Changing a minibinder against a Raf kinase inhibitor-like protein

The target is a YbhB/YbcL family Raf kinase inhibitor-like protein from Euryarchaeota.

Target sequence: MDGLDVRLGFDRFPRAYTCDGDDTSPGITIEGLLTPYLAVILDDPDSSGGTFTHWLIWNIPATDQIPEGIPPLGKVEYPIPAVQGMNDFSRVGYGGPCPARGESHRYFVRVYGMPVLLDLSPGSTRIELETLLRGTATQYGETMALCEREWVPAIPGR

Starting binder sequence: MSEEERRRHEEGMPIAPKLIRFFEELIEEFDLTEEEFERIFEEVAEELGLPEGMKQYLSYKGIKFIRRRRREQRERRGGRRRR

However plausible they look, the structures and binding effects described here are computed predictions, not measurements.

1. Q: What happens when the binder's tyrosine 60 goes to glutamine, arginine 71 to lysine and arginine 82 to tyrosine? A: The mutant is strongly disfavored by the calculation, and the starting design remains the incumbent, the best so far. In the binder's third helix, Tyr60 lies against the target's Gly69, Ile70, Pro71 and Pro72, while Arg71 meets the target's Gly21 and forms a salt bridge with its Asp22. Arg82, in the binder's tail, only grazes the target's Ile155. The mutant cannot be placed reliably on the target. Losing the ring is a plausible cause, but this mutant cannot separate the three changes.

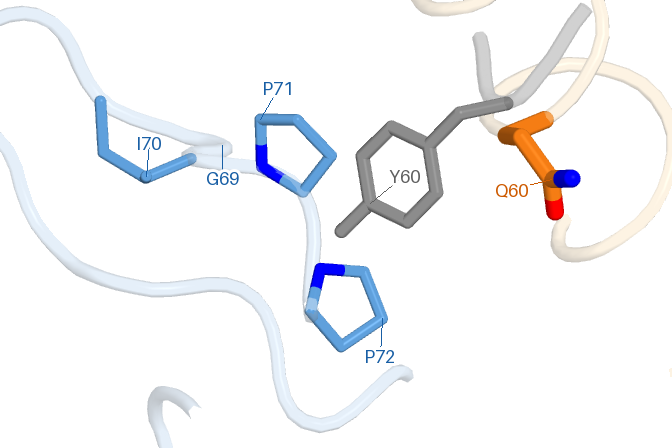
Tyrosine 60 to glutamine beside the target's Gly69, Ile70, Pro71 and Pro72, with the old side chain gray, the new one orange and target residues blue. These views use one predicted model apiece and draw its polar contacts as dashes; only those that persist from model to model count as bonds in the text.

2. Q: How does the binder fare with alanine 16 to valine? A: This change is favored by the calculation, and the mutant becomes the incumbent. Ala16, in the first helix, has no lasting contact with the target, whereas Val16 reaches the target's Tyr78. The binder's His9, Met13, Met54 and Tyr57 already gather around that ring, and valine's extra methyl groups probably fill out the nonpolar pocket.

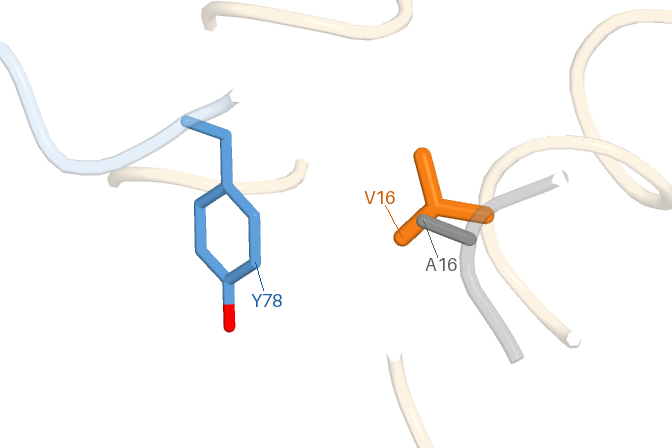
Alanine 16 to valine, with the target's Tyr78.

3. Q: What does tyrosine 60 to lysine do on its own? A: The calculation strongly disfavors it. The incumbent's Tyr60 covers the target loop from Gly69 to Pro72, but with lysine no dependable binding arrangement emerges. Aromatic rings stack well against prolines, and a flexible, charged chain is probably a poor substitute. One change at this position is enough to unsettle the modelled complex.

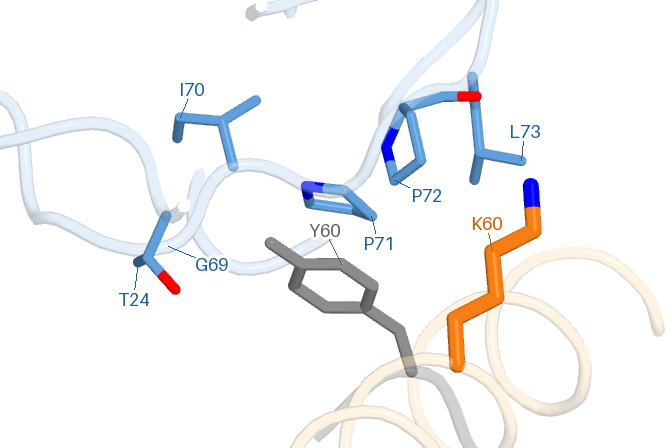
Tyrosine 60 to lysine, laid onto the earlier design's pose, with the target's Thr24 and Gly69 through Leu73.

4. Q: What is the effect of phenylalanine 65 to histidine? A: The calculation rates the mutant about level with the incumbent, which stays. Position 65 belongs to the binder's third helix, but neither ring keeps in touch with the target, which probably explains why the added polarity matters little.

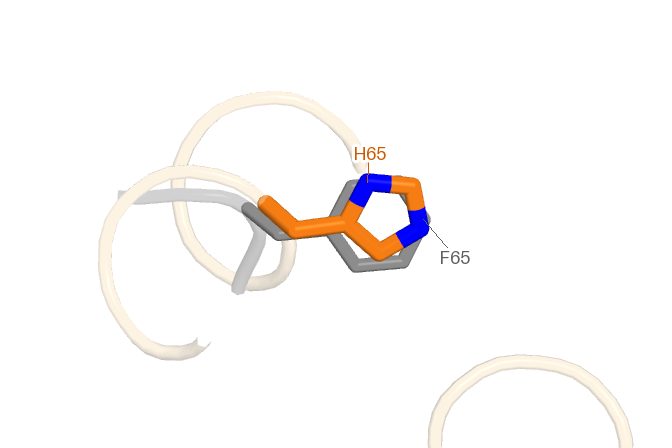
Phenylalanine 65 to histidine, with no target residue near enough to draw.

5. Q: How does glycine 62 to leucine compare? A: It is neither favored nor disfavored by the calculation, and is not kept. This third-helix position makes no sustained target contact with either residue. Leucine generally suits a helix better than glycine, and the binder does shift on the target, but no predicted advantage follows.

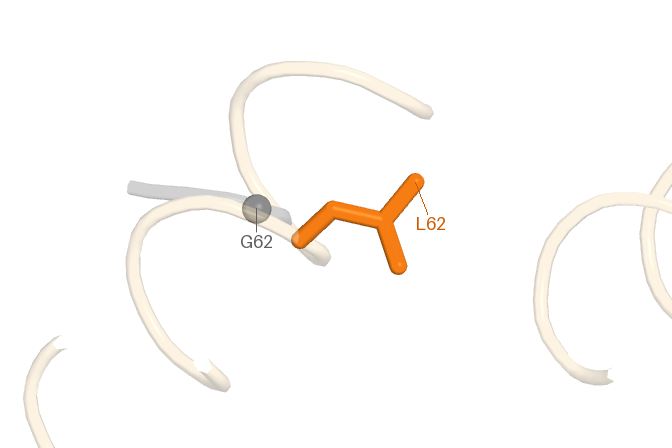
Glycine 62 to leucine, with no target residue within drawing range.

6. Q: What comes of tyrosine 57 to aspartate, glutamate 75 to glutamine and arginine 82 to alanine? A: Together they are heavily disfavored by the calculation. In the incumbent's third helix, Tyr57 rests against the target's Pro71, Tyr78 and Pro79, and Glu75 forms a salt bridge with the target's Arg15. The binder's Arg82 has no stable partner. The mutant's position on the target is uncertain. A short, charged aspartate seems ill suited to that cluster of rings, though the neutralized Glu75 could also contribute.

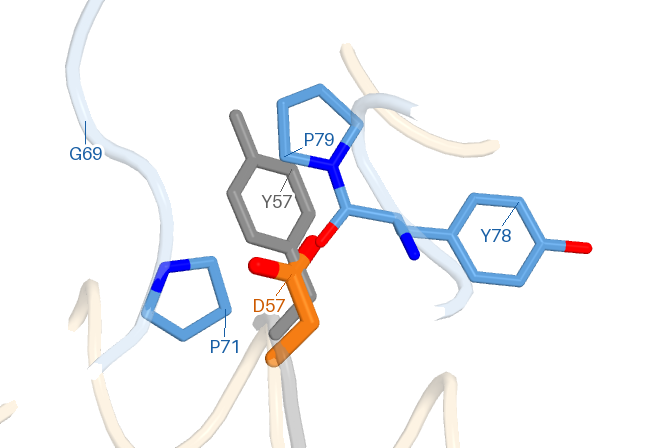
Tyrosine 57 to aspartate, laid onto the earlier design's pose, with the target's Gly69, Pro71, Tyr78 and Pro79.

7. Q: What follows from glutamine 56 to asparagine? A: The calculation disfavors the change, so Gln56 stays. Both side chains reach from the binder's third helix to the target's Leu73, so the contacts alone do not explain the result. Asparagine is one methylene shorter and less comfortable in a helix, and either difference might matter.

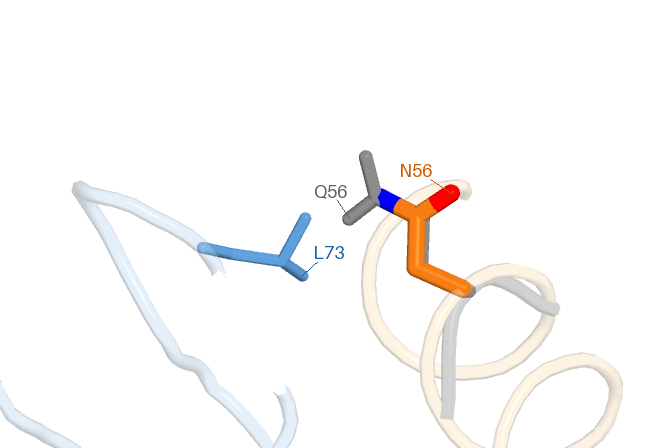
Glutamine 56 to asparagine, with the target's Leu73.

8. Q: How is glycine 53 to glutamine judged? A: This mutant is disfavored by the calculation and set aside. Gly53, early in the binder's third helix, just brushes the target's Glu77 and Tyr78. With glutamine, the model no longer places the binder with confidence. There may be too little room here for a long side chain.

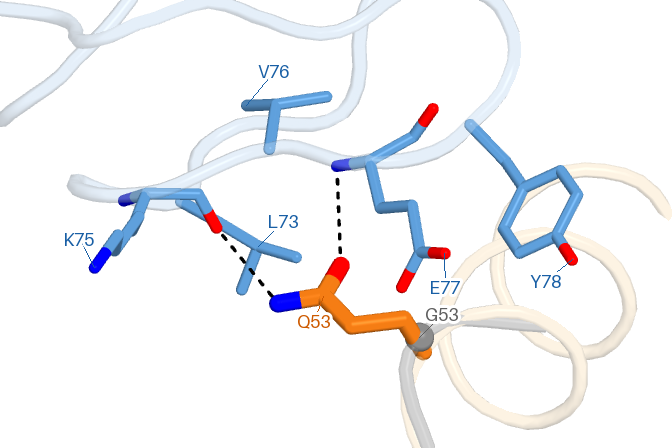
Glycine 53 to glutamine, with the target's Leu73, Lys75, Val76, Glu77 and Tyr78.

9. Q: What about tyrosine 60 to histidine, glutamate 75 to tyrosine and arginine 81 to lysine? A: The calculation disfavors the combination by a wide margin. The changes replace the binder's ring on the target's Gly69 to Pro72 loop, remove the charge that pairs with the target's Arg15, and alter a tail residue with no regular contact. No trustworthy complex results. Histidine is aromatic but smaller and more polar than tyrosine, so it may cover the prolines poorly, although its effect is not isolated.

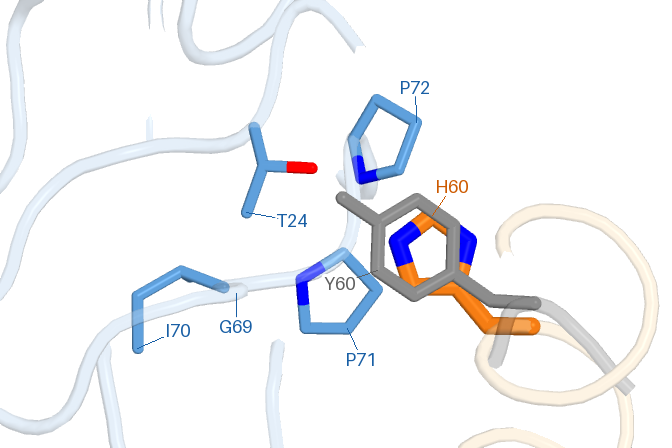
Tyrosine 60 to histidine, laid onto the earlier design's pose, with the target's Thr24 and Gly69 through Pro72.

10. Q: Where do tyrosine 60 to glutamine and lysine 64 to histidine leave the binder? A: The pair is strongly disfavored by the calculation. The incumbent's Lys64, one helical turn beyond Tyr60, donates a hydrogen bond to the backbone of the target's Asp22, which the shorter histidine might struggle to reach. The mutant has no reliable placement. Since it also loses the ring against the target's Pro71 and Pro72, the cost of changing Lys64 remains unknown.

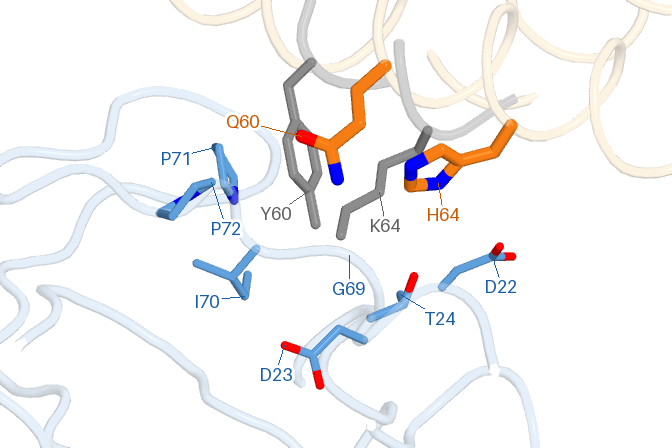
Tyrosine 60 to glutamine and lysine 64 to histidine, with the target's Asp22 through Thr24 and Gly69 through Pro72.

11. Q: What results from tyrosine 57 to methionine with tyrosine 60 to lysine? A: Again the calculation strongly disfavors the mutant. The binder's two tyrosines together span the target's Gly69 to Pro72 loop, Tyr78 and Pro79, and without them the docking is uncertain. Methionine preserves nonpolar character, but Lys60 alone already causes a large predicted loss, so little can be learned about Met57.

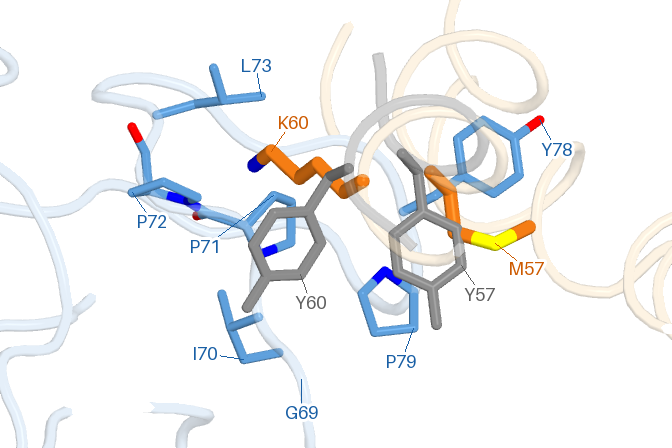
Tyrosine 57 to methionine and tyrosine 60 to lysine, laid onto the earlier design's pose, with the target's Gly69 through Leu73, Tyr78 and Pro79.

12. Q: How does the binder respond to proline 14 to glutamate, glycine 53 to serine and isoleucine 63 to threonine? A: The mutant is strongly favored by the calculation, and all three changes pass into the new incumbent. Where Gly53 only skimmed the target, Ser53 sits against its Glu77 and Tyr78 and hydrogen bonds to Glu77. The binder's His9 also gains contact with the target's Glu77 and Pro81, plus a hydrogen bond to the backbone of Pro79. Binder positions 14 and 63 have no persistent target contact before or after. Serine may fit where glutamine is too long, and removing a proline may steady the first helix, but no single change can claim the credit.

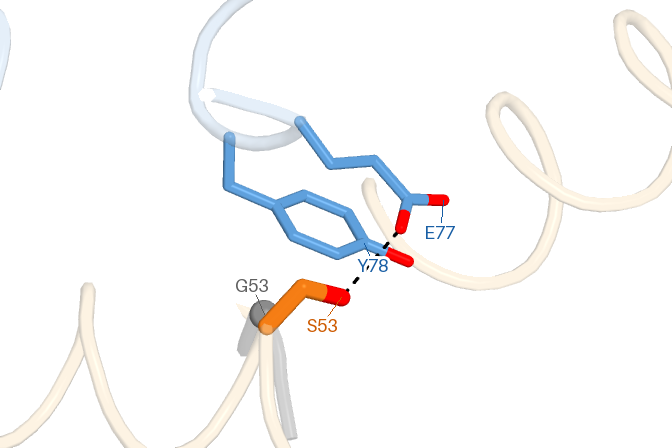
Glycine 53 to serine, with the target's Glu77 and Tyr78.

13. Q: What does the calculation make of phenylalanine 41 to leucine? A: It shows no real preference, and the incumbent stands. Position 41 is in the binder's second helix and engages the target with neither side chain. Trading one hydrophobic residue for another appears to be tolerated there.

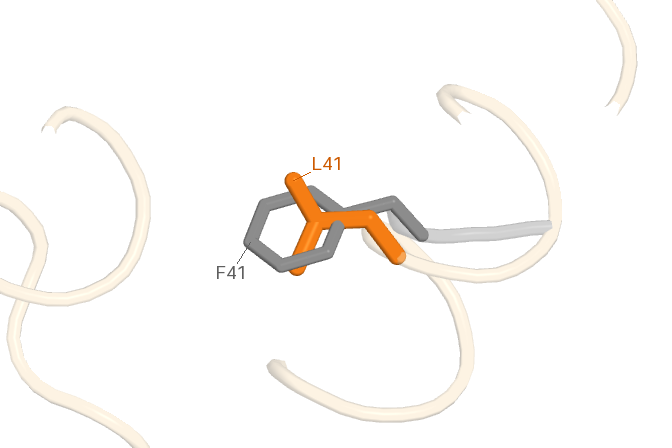
Phenylalanine 41 to leucine, with no target residue close enough to show.

14. Q: What happens with proline 17 to arginine and glycine 62 to leucine? A: The calculation favors this mutant, which takes over as the incumbent with both changes. Neither position holds a target contact before or after. Elsewhere, the binder's Met13 gains contact with the target's Pro79, while its Arg71 loses touch with the target's Gly21. The benefit is probably indirect, perhaps through more regular helices. Leu62 alone made little difference in mutant 5, which points toward position 17, but that comparison used an earlier incumbent.

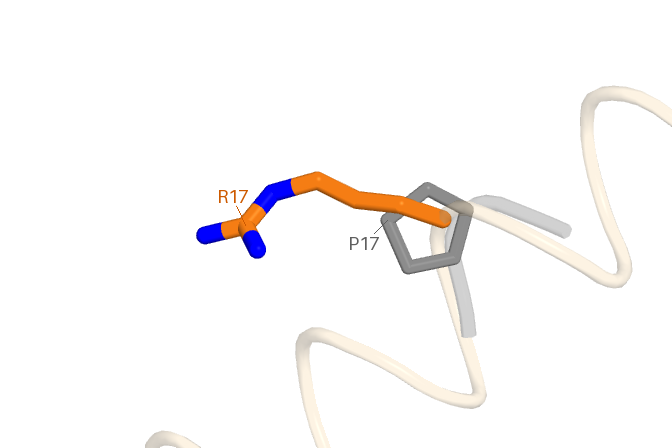
Proline 17 to arginine, with no target residue near enough to appear.

15. Q: How do arginine 6 to tyrosine, methionine 13 to arginine and tyrosine 60 to aspartate fare? A: They are sharply disfavored by the calculation. In the binder's first helix, Tyr6 loses the faint contact Arg6 had with the target's Ala62, and Arg13 only grazes the target's Pro79, where Met13 lay against both Tyr78 and Pro79. Asp60 lets go of the target's Gly69 to Pro72 loop. The binder's His9 also loses its contact with Tyr78 and its hydrogen bond to the Glu77 backbone. A new salt bridge from binder Lys61 to target Glu68 and added contact between binder Lys64 and target Asp22 do not compensate. Charged groups probably suit these ring-rich surfaces poorly.

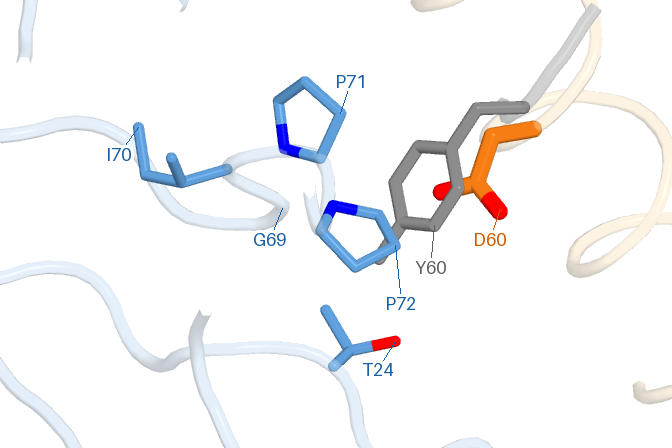
Tyrosine 60 to aspartate, with the target's Thr24 and Gly69 through Pro72.

16. Q: What is the outcome of histidine 9 to tyrosine with methionine 54 to serine? A: The calculation finds this pair far less favorable than the incumbent. Tyr9, in the first helix, still meets the target's Tyr78, Pro79 and Pro81 and keeps the hydrogen bond to the Pro79 backbone, but loses histidine's contact and backbone hydrogen bond with Glu77. Ser54, in the third helix, hardly reaches the Tyr78 ring that methionine lay against. The binder's Val16 also parts from Tyr78, and its Met1 from the target's Pro61. The pocket around Tyr78 seems to loosen, and either change could be responsible.

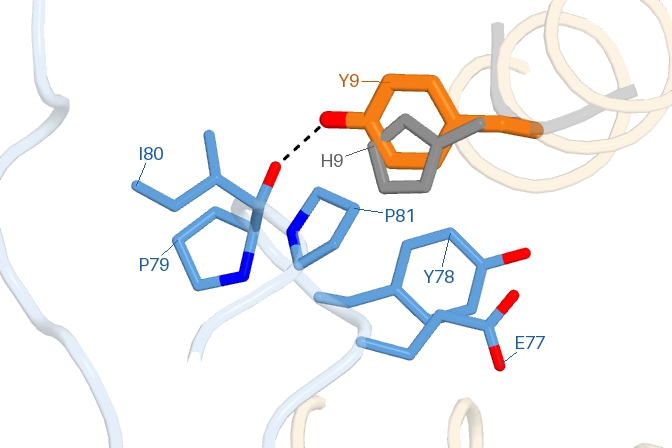
Histidine 9 to tyrosine, with the target's Glu77 through Pro81.

17. Q: How does a mutant with valine 16 to glutamine, glutamate 75 to lysine and arginine 83 to lysine compare? A: It is strongly disfavored by the calculation. Gln16 retains only a trace of valine's contact with the target's Tyr78, and the binder's His9 loses that ring too. Lys75 gives up what is by now a marginal contact with the target's Arg15, and the binder's last residue has no lasting partner either way. A polar amide in the Tyr78 pocket is the likeliest cause, consistent with the predicted gain from valine in mutant 2.

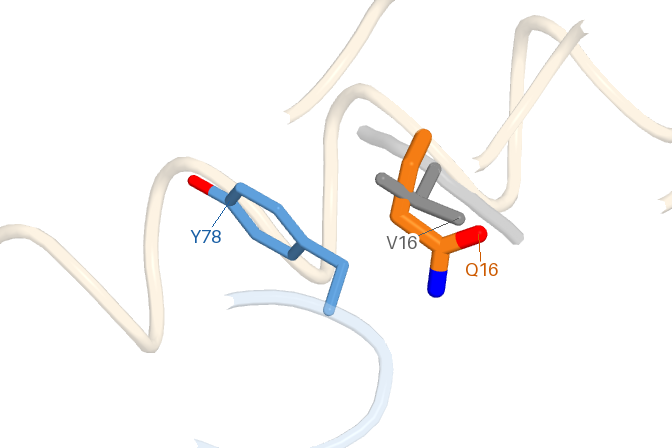
Valine 16 to glutamine, with the target's Tyr78.

18. Q: What do arginine 71 to phenylalanine and glutamate 75 to lysine do? A: The calculation neither favors nor disfavors them, and the incumbent is retained. Phe71 forfeits the salt bridge with the target's Asp22, and Lys75 the slight contact with its Arg15. These charges, far along the binder's third helix, appear dispensable, perhaps because its Lys64 and Arg68 can also engage Asp22. The result further suggests that Lys75 is not the main problem in mutant 17.

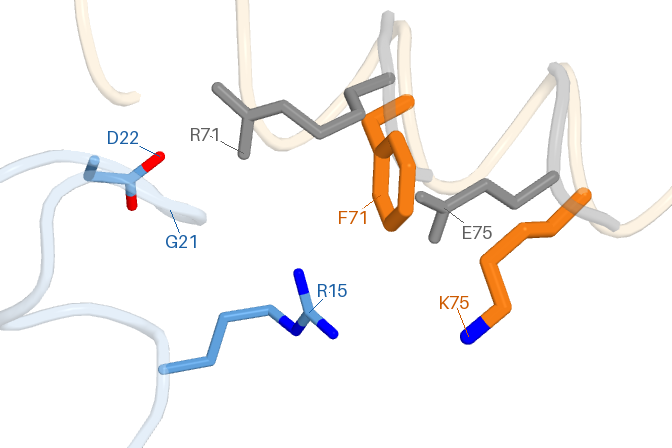
Arginine 71 to phenylalanine and glutamate 75 to lysine, with the target's Arg15, Gly21 and Asp22.

The best design overall is mutant 14, which the calculation strongly favors over the start. It carries proline 14 to glutamate, alanine 16 to valine, proline 17 to arginine, glycine 53 to serine, glycine 62 to leucine and isoleucine 63 to threonine, and its interface is predicted with confidence.

Final binder sequence: MSEEERRRHEEGMEIVRKLIRFFEELIEEFDLTEEEFERIFEEVAEELGLPESMKQYLSYKLTKFIRRRRREQRERRGGRRRR

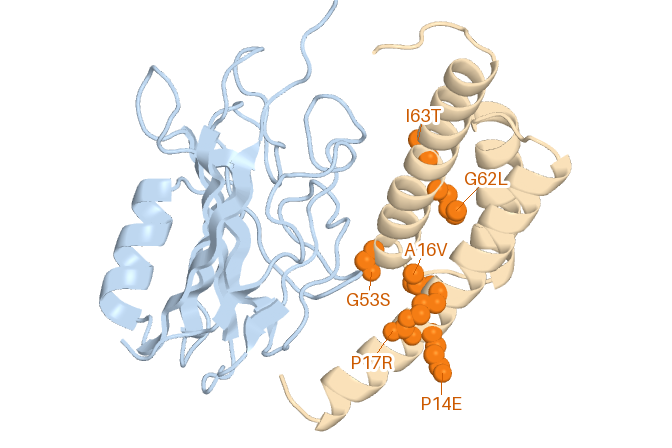
The final complex, with the target pale blue, the binder pale orange and side chains that differ from the start as orange spheres.

Against this target, the predictions favor close, largely nonpolar cover of two proline-rich loop segments. The binder's Tyr60 lies on the target's Gly69 to Pro72, and every mutant that replaces it is strongly disfavored. The binder's Tyr57 links the target's Pro71 to its Tyr78 and Pro79, though it is never changed alone. Around the target's Tyr78, the preferred binder residues are hydrophobic Met13, Val16 and Met54, a small serine at 53, and His9, which hydrogen bonds to the backbone of the target's Glu77 and Pro79. Beside the target's Leu73, glutamine at binder position 56 is preferred to asparagine.

At the edge, the binder's Lys64 and Arg68 offer positive charge to the target's Asp22, although their individual worth is untested, and positions 71 and 75 appear more forgiving. The favored designs also shed the prolines at binder positions 14 and 17. The predictions argue against replacing either tyrosine with a charged or small polar residue, putting a long side chain at 53, or introducing polar groups at 13, 16 or 54 in the pocket that holds the target's Tyr78.